# Reading a nanobody interface with a dockerin domain-containing protein

## The starting design

The starting design is a nanobody (VHH) modelled against a dockerin domain-containing protein from Sphingobacterium, whose sequence here may be just one domain. Everything said about binding comes from computed structures and outcomes, not from measurements.

Target sequence: MATQWYSFTGGNPADSNNYTAVGGTAPTCSSPTQQLCAIFTDNDVNGDADLNLIALEMVQALQSQANTTNVILKRR

Starting nanobody: QVQLVESGGGSAQPGGSLRLSCAVSGSLSDLAAVGWFRQAPGKQRELVARIYAIGNPTNYADSVKGRFTISRDNGWNTVYLQSNSLKPEDSAVYYCNVYTYSLRTWRLENYWGQGTQVTVSS

Co-folded model of the target and the binder:
């Protein structure tokens, strides 16, 4: 699958090394919606999460403190 | 709605060149990325090249680096793939792909063209 969920493992959210592929099913993320949990995006050419593709949606989810279609937040 | 129409495909000899074009039309919110994928018979569709709207960085598959160049006009109305030094393994249907991002609905939307055939003789 060229598009899948990636769990954020902490650290710098702009670093693709801080994301782990978890497949087609979204991981469980605890309420309330406060910090980055997971993103749904394409694999880049190296097989890592394509952060450039999802960056605007990530910023919007964090600004709004609410999940979007492709970005899931979790409790602090 | 976004509509994508590819053109510029056809036959080439090894070492030849083709320039693919993708006309982008319709109601766009904001472009996030445009790109080219390809699919050969019996293989999965693969990313060939992508350019992102923020900062305009580009990504290329290793198999085409140095030979293919993705570009676009200033208005993002046309996206190009200049395909040089063509090889028989470049033979595939090439698809234009666009992602848009709506600031109104917070949705990243994915659009595909119908494809254009590229055939490089062996």
């Amino acid at each position: 699958m060229a598009t899948q969920w990636y769990s954020f493992t902490g650290g710098n959210p702009a670093d693709s090394n801080n994301y782990t592929a978890v497949g087609g099913t979204a991981p469980t993320c605890s309420s309330p919606t406060q910090q980055l949990c997971a993103i749904f995006t394409d694999n880049d050419v190296n097989g890592d999460a394509d952060l450039n593709l999802i960056a605007l949606e990530m910023v919007q989810a964090l600004q709004s403190q609410a999940n979007t279609t492709n970005v899931i937040l979790k409790r602090r | 709605q976004v509509q994508l129409v590819e053109s510029g495909g056809g036959s080439a000899q090894p070492g030849g060149s083709l320039r693919l074009s993708c006309a982008v039309s319709g109601s766009l919110s904001d472009l996030a990325a445009v790109g080219w994928f390809r699919q050969a018979p019996g293989k999965q569709r693969e990313l060939v090249a992508r350019i992102y709207a923020i900062g305009n960085p580009t990504n290329y598959a290793d198999s085409v680096k140095g030979r293919f160049t993705i570009s676009r006009d200033n208005g993002w109305n046309t996206v190009y793939l200049q395909s040089n030094s063509l090889k028989p393994e470049d033979s595939a249907v090439y698809y234009c792909n666009v992602y848009t991002y709506s600031l109104r609905t917070w949705r990243l939307e994915n659009y595909w063209g119908q494809g254009t055939q590229v055939t490089v003789s062996s």

Residues are numbered sequentially along each chain, not by an antibody scheme.

The binder lies across a target helix and the acidic patch beside it. In CDR2, Arg50 forms salt bridges with the target's Asp42 and Asp50, while Tyr52 hydrogen-bonds to that Asp50 and rests against the helix. Binder Leu47 and Asn59 cover target Val45. From CDR3, Tyr99 meets target Asp42 and Leu53, and Tyr101 and Trp106 lie farther along the helix.

Each candidate alters the binder and is compared with the parent, the best design so far.

## CDR2

How does Pro57Ile in CDR2 fare?

Result: It ranks higher and becomes the parent. Proline only grazes target Asn52, and isoleucine has no lasting contact. Elsewhere, binder Tyr101 gains a hydrogen bond to target Glu57, while Tyr99 loses its bond to target Asp42. The benefit may be indirect, with the loop settling differently once proline's ring no longer restrains it.

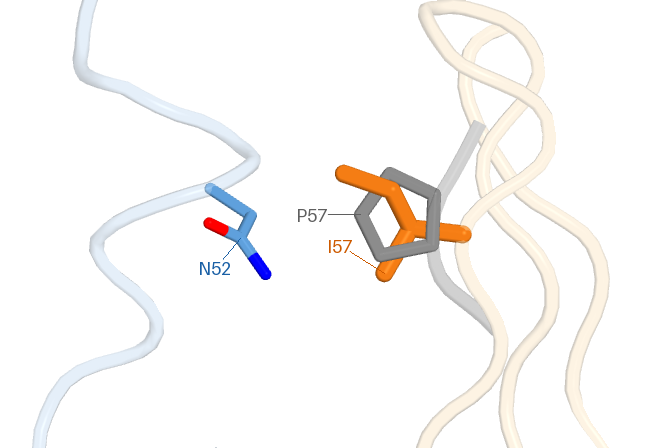
Pro57Ile beside target Asn52, with the old side chain gray, the new one orange and target residues blue. Dashes in these pictures mark polar contacts in a single prediction; the text goes by what most predictions agree on, which may be fewer bonds.

What does Tyr52Lys, in the same loop, do?

Result: The candidate ranks far lower, with no reliable binding pose. Tyrosine hydrogen-bonds to target Asp50 and lies against Asp50, Asn52 and Leu53. Lysine could in principle pair with the aspartate, but its flexible chain probably cannot replace the ring's broad surface.

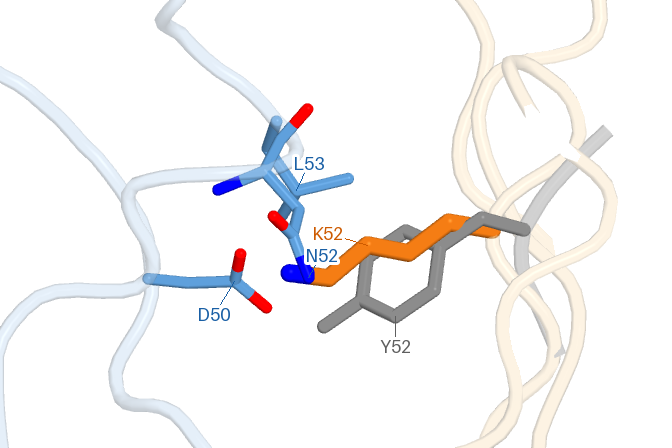
Tyr52Lys laid onto the parent's pose, near target Asp50, Asn52 and Leu53.

What happens with Asn59Tyr, also in CDR2?

Result: It ranks far lower, and the prediction finds no convincing placement. The small, neutral asparagine sits against target Val45. An aromatic ring might seem a good partner for valine, but there may be too little room for one.

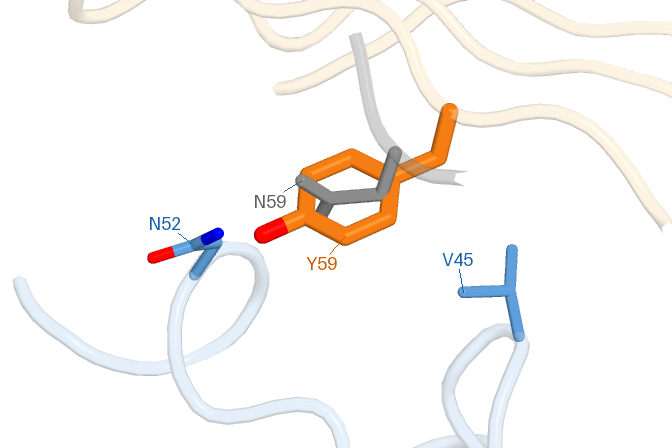
Asn59Tyr near target Val45 and Asn52.

## CDR3 along the strands and helix

How does Leu108Asp in CDR3 compare?

Result: This change ranks far lower and leaves the pose uncertain. Leucine rests on the target's strands at Thr3 and Phe40. Aspartate offers less nonpolar surface and brings negative charge toward an acidic region, either of which could be costly.

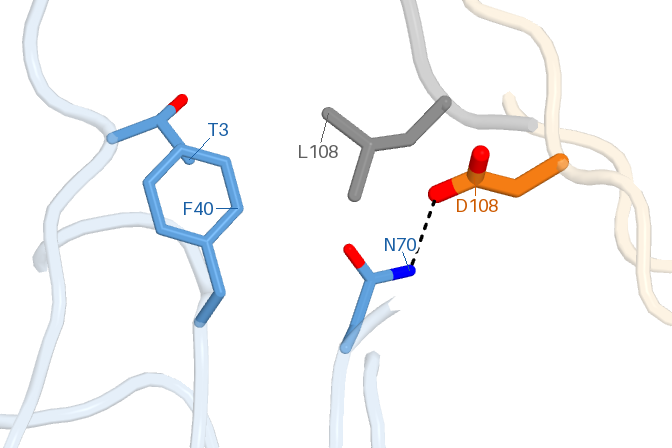
Leu108Asp with target Thr3, Phe40 and Asn70.

And the opposite charge, Leu108Lys?

Result: Lysine ranks higher and is carried forward. It keeps the contact with target Phe40 and adds a hydrogen bond to that residue's backbone. Its long hydrocarbon stem can plausibly stand in for leucine, while its positive tip suits the acidic surroundings better than aspartate does.

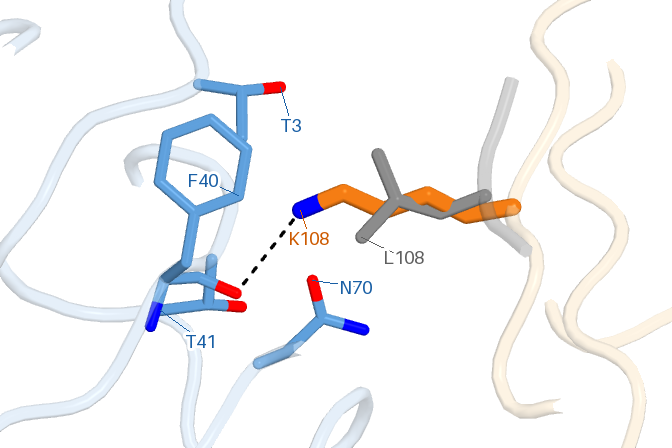
Leu108Lys with target Thr3, Phe40, Thr41 and Asn70.

What is the effect of Trp106Leu in CDR3?

Result: The candidate ranks lower, so tryptophan stays. Its large ring system spans target Leu56, Glu57, Gln60 and Thr68, whereas leucine reaches only Glu57 and Thr69. The backbone hydrogen bond to target Asn70 survives, which points to lost side-chain coverage as the likely cost.

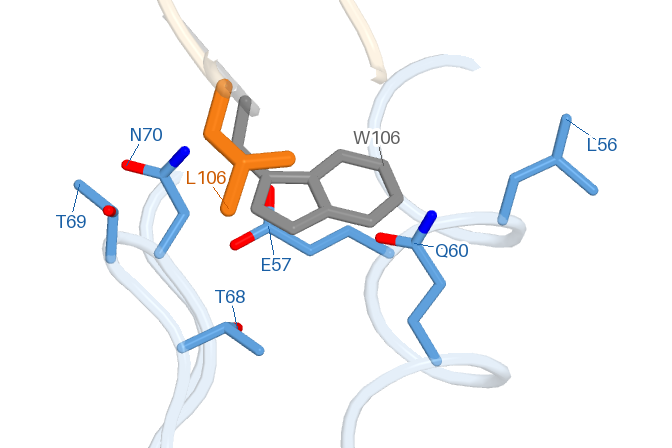
Trp106Leu with target Leu56, Glu57, Gln60, Thr68, Thr69 and Asn70.

How do the CDR3 changes Tyr101Lys/Leu103Arg fare together?

Result: The pair ranks higher, and both enter the parent. Tyr101 lay on target Leu53, Ile54 and Glu57, hydrogen-bonding to the glutamate. Lysine instead forms a salt bridge with Glu57 and bonds to the Leu53 backbone. Arg103 touches target Leu56, as leucine did. Binder Thr105 gains a backbone bond to target Thr69, though Arg50 loses its bridge to target Asp42. Added positive charge may suit this surface, but neither change can be credited alone.

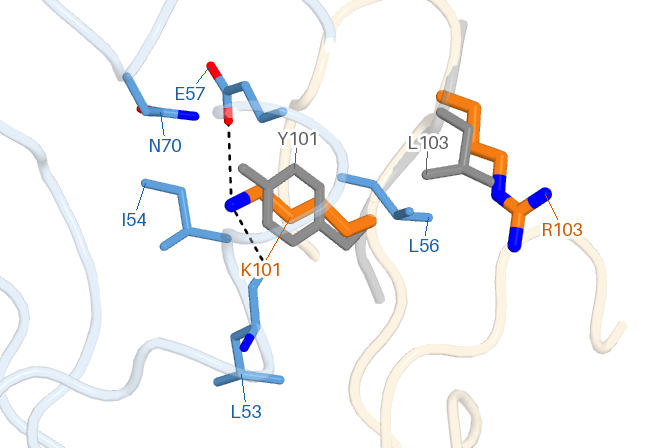
Tyr101Lys/Leu103Arg with target Leu53, Ile54, Leu56, Glu57 and Asn70.

Does Lys101Arg make a difference?

Result: It ranks about level, and lysine is kept. Arginine reproduces the salt bridge to target Glu57 and the hydrogen bond to the Leu53 backbone, so the two basic side chains appear to do the same job.

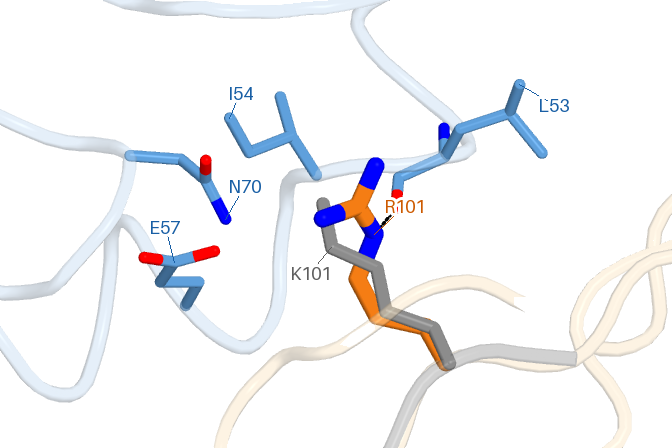
Lys101Arg with target Leu53, Ile54, Glu57 and Asn70.

What does Tyr99Trp in CDR3 bring?

Result: Tryptophan ranks lower. Like tyrosine, it lies on target Asp42 and Leu53, and it even adds a hydrogen bond to Asp42, while binder Arg50 regains its bridge to that aspartate. These contacts do not explain the decline, a reminder that extra contacts need not improve a design.

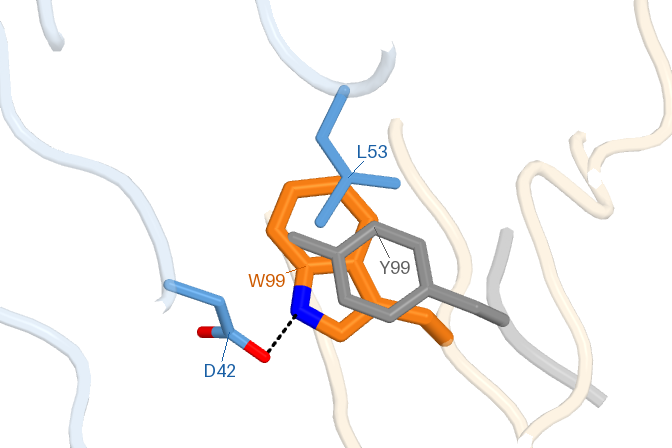
Tyr99Trp against target Asp42 and Leu53.

## Around the acidic patch

How does Tyr52Leu in CDR2 fare?

Result: It ranks far lower, without a dependable pose. Leucine could offer a nonpolar surface to target Leu53, but it has neither tyrosine's flat ring nor the hydroxyl that bonds to target Asp50. Hydrophobicity alone seems insufficient.

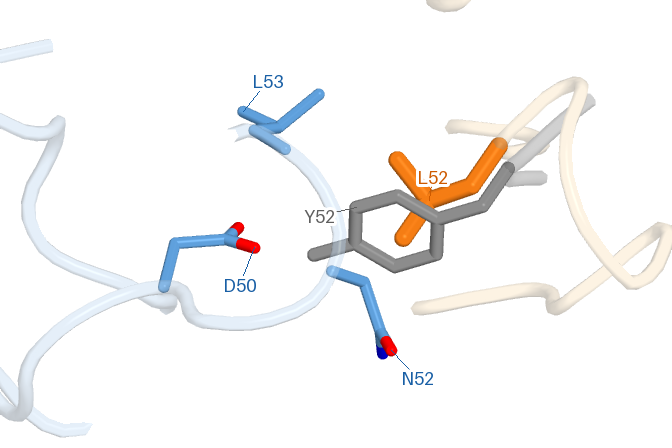
Tyr52Leu near target Asp50, Asn52 and Leu53.

What follows from Arg50Lys/Asn59Asp, both in CDR2?

Result: Together they rank far lower. Lysine retains the salt bridge to target Asp50, and aspartate still touches target Val45. The losses lie in CDR3, where Tyr99 leaves target Asp42, Trp106 loses a hydrogen bond to target Gln60, and Lys108 loses its bond to target Thr3. A new negative charge near the acidic loop could be responsible, as could losing arginine's broad charged group. The pair does not separate these explanations.

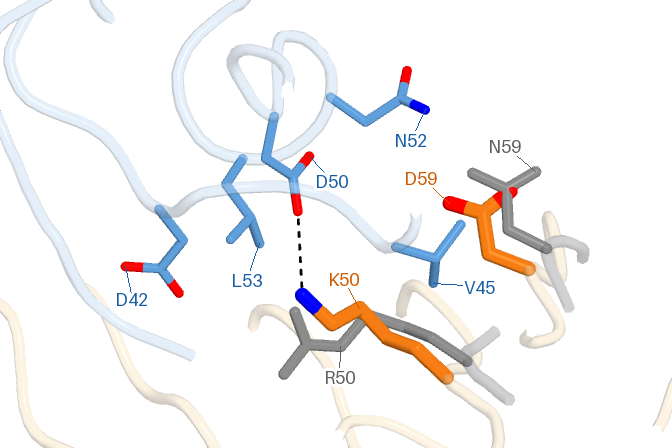
Arg50Lys/Asn59Asp with target Asp42, Val45, Asp50, Asn52 and Leu53.

Where does Tyr99Arg in CDR3 rank?

Result: It ranks higher and becomes the new parent. Arginine keeps tyrosine's contact with target Leu53, forms a salt bridge with Asp42 and hydrogen-bonds to Thr3. Binder Lys108 gives up its own links to Asp42 and Thr3, while Arg50 regains its bridge to Asp42. A positive charge probably complements this spot better than the neutral rings of tyrosine or tryptophan.

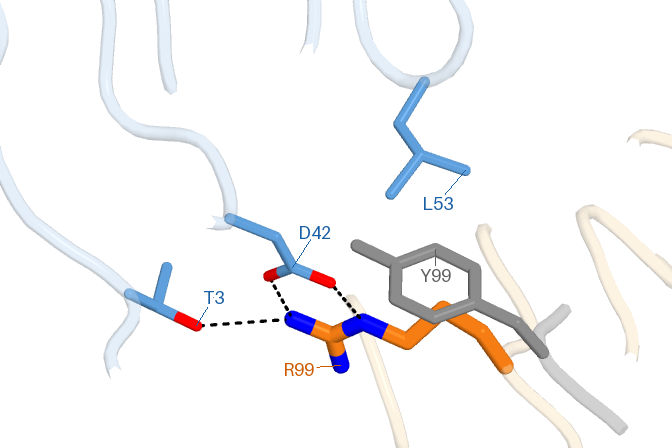
Tyr99Arg with target Thr3, Asp42 and Leu53.

What about Tyr52Met in CDR2?

Result: Methionine ranks far lower, and no trustworthy pose emerges. Like lysine and leucine, it fails to replace tyrosine against target Asp50, Asn52 and Leu53. The site seems to need the ring, the hydroxyl or both, and these variants cannot say which.

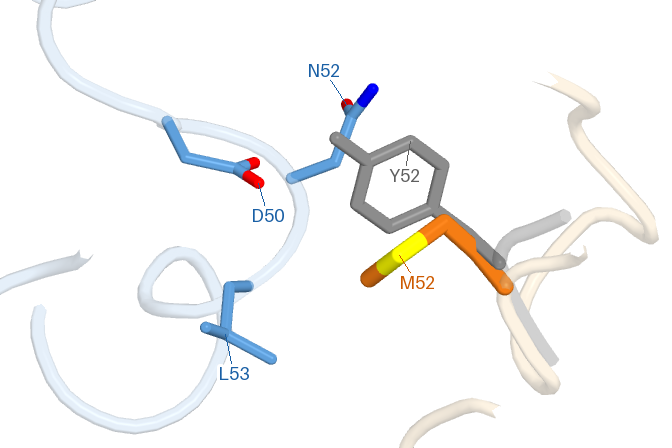
Tyr52Met near target Asp50, Asn52 and Leu53.

## The helix and its flanks

Does Ile54Val in the binder's CDR2 matter?

Result: The ranking is essentially unchanged, and isoleucine stays. It rests on target Leu56, which the shorter valine scarcely reaches. That contact therefore appears to contribute little.

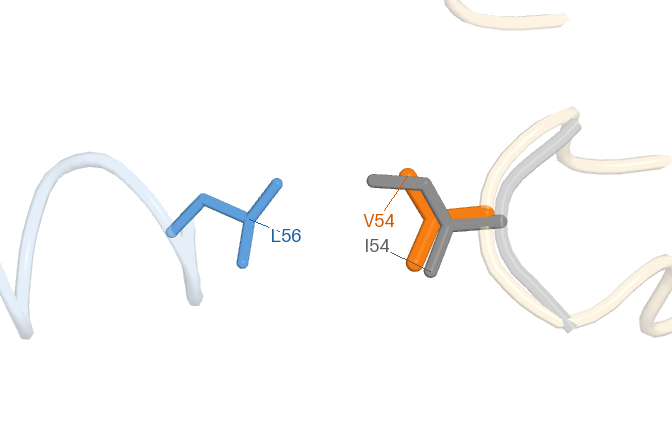
Binder Ile54Val beside target Leu56.

How does Lys101Arg fare now that the parent carries Arg99?

Result: It again ranks about level and is not adopted. This time arginine only brushes target Leu56, giving up lysine's salt bridge to Glu57 and its bond to the Leu53 backbone. Those links may matter less than their chemistry suggests.

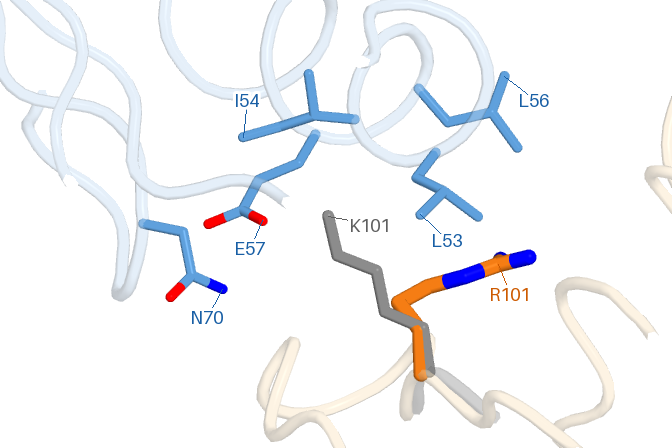
Lys101Arg with target Leu53, Ile54, Leu56, Glu57 and Asn70.

What happens on restoring the original residue with Lys101Tyr?

Result: The candidate ranks alongside the parent, which keeps lysine. Tyrosine lies on target Leu53 and Ile54 and replaces the salt bridge to Glu57 with a hydrogen bond. Position 101 thus seems not to need a charge. This hints that Arg103 helped in the earlier paired change, although the background has since changed.

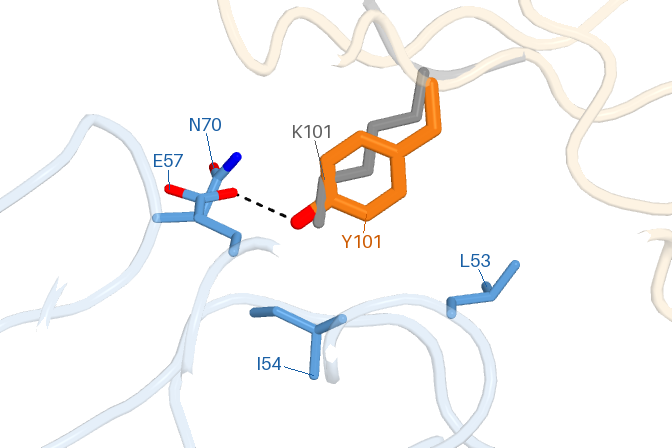
Lys101Tyr with target Leu53, Ile54, Glu57 and Asn70.

How does Lys108Phe in CDR3 compare?

Result: Phenylalanine ranks higher and is carried forward. Lysine touched target Phe40 and hydrogen-bonded to its backbone and to Asn70. The ring gives up those bonds and settles against target Leu53 and Asn70. With binder Arg99 now pairing with target Asp42, nonpolar coverage may be worth more here than another positive charge.

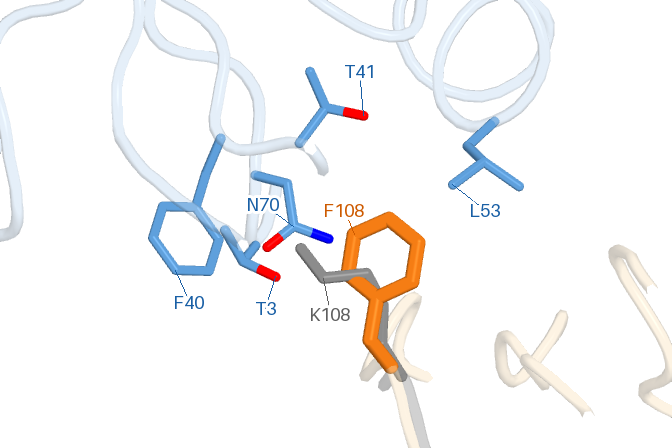
Lys108Phe with target Thr3, Phe40, Thr41, Leu53 and Asn70.

And Arg107Lys, next door in CDR3?

Result: It ranks much the same, so arginine remains. Neither side chain holds a stable contact with the target, and the charge is preserved, so the swap probably alters little at the interface.

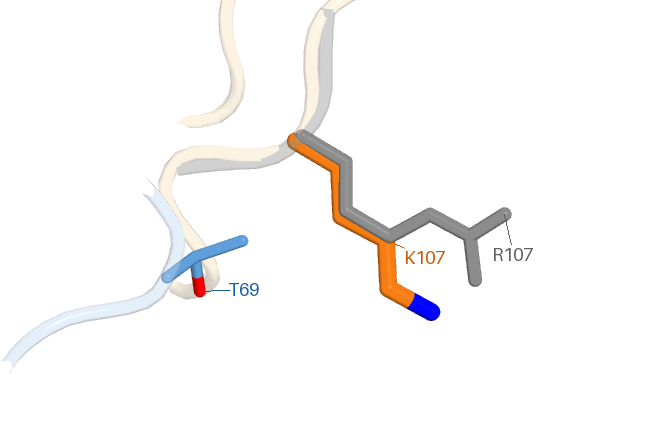
Arg107Lys near target Thr69.

## The assembled interface

The best design is the Lys108Phe candidate, which differs from the start by Pro57Ile/Tyr99Arg/Tyr101Lys/Leu103Arg/Leu108Phe. It ranks far higher than the starting design, and its interface is predicted with confidence.

Its sequence is: QVQLVESGGGSAQPGGSLRLSCAVSGSLSDLAAVGWFRQAPGKQRELVARIYAIGNITNYADSVKGRFTISRDNGWNTVYLQSNSLKPEDSAVYYCNVRTKSRRTWRFENYWGQGTQVTVSS

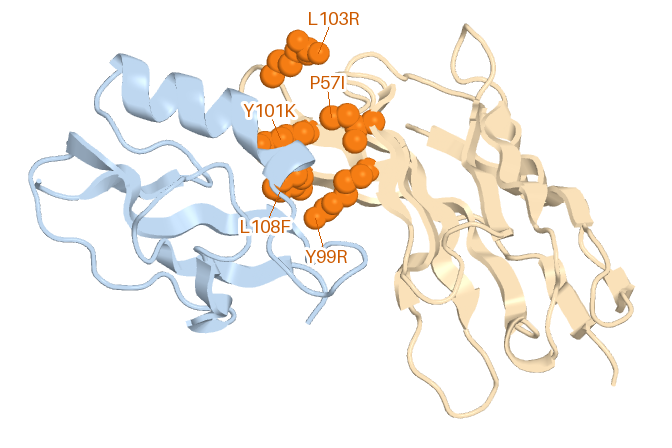
The whole final complex, with the target pale blue, the binder pale orange and the side chains that differ from the start as orange spheres.

## What this target wants

The predictions favor positive charge facing the target's acidic patch, with binder Arg50 bridging to Asp42 and Asp50, and binder Arg99 reaching Asp42 and Thr3. They also favor aromatic side chains along the target helix. Binder Tyr52 covers target Asp50, Asn52 and Leu53, Trp106 spans Leu56, Glu57, Gln60 and Thr68, and Phe108 rests on Leu53 and Asn70. The CDR3 backbone adds hydrogen bonds to target Thr69 and Asn70, while binder Leu47 and the small, neutral Asn59 cover target Val45.

Other binder positions look more forgiving. Position 101 accepts lysine, arginine or tyrosine, position 54 accepts isoleucine or valine, and position 107 takes arginine or lysine. Isoleucine is favored over proline at 57, apparently for indirect reasons.

For predicted binding, avoid replacing Tyr52 with a non-aromatic side chain, shrinking Trp106, or placing tyrosine at 59, tryptophan at 99 or aspartate at 108. The combination Arg50Lys/Asn59Asp is also strongly disfavored.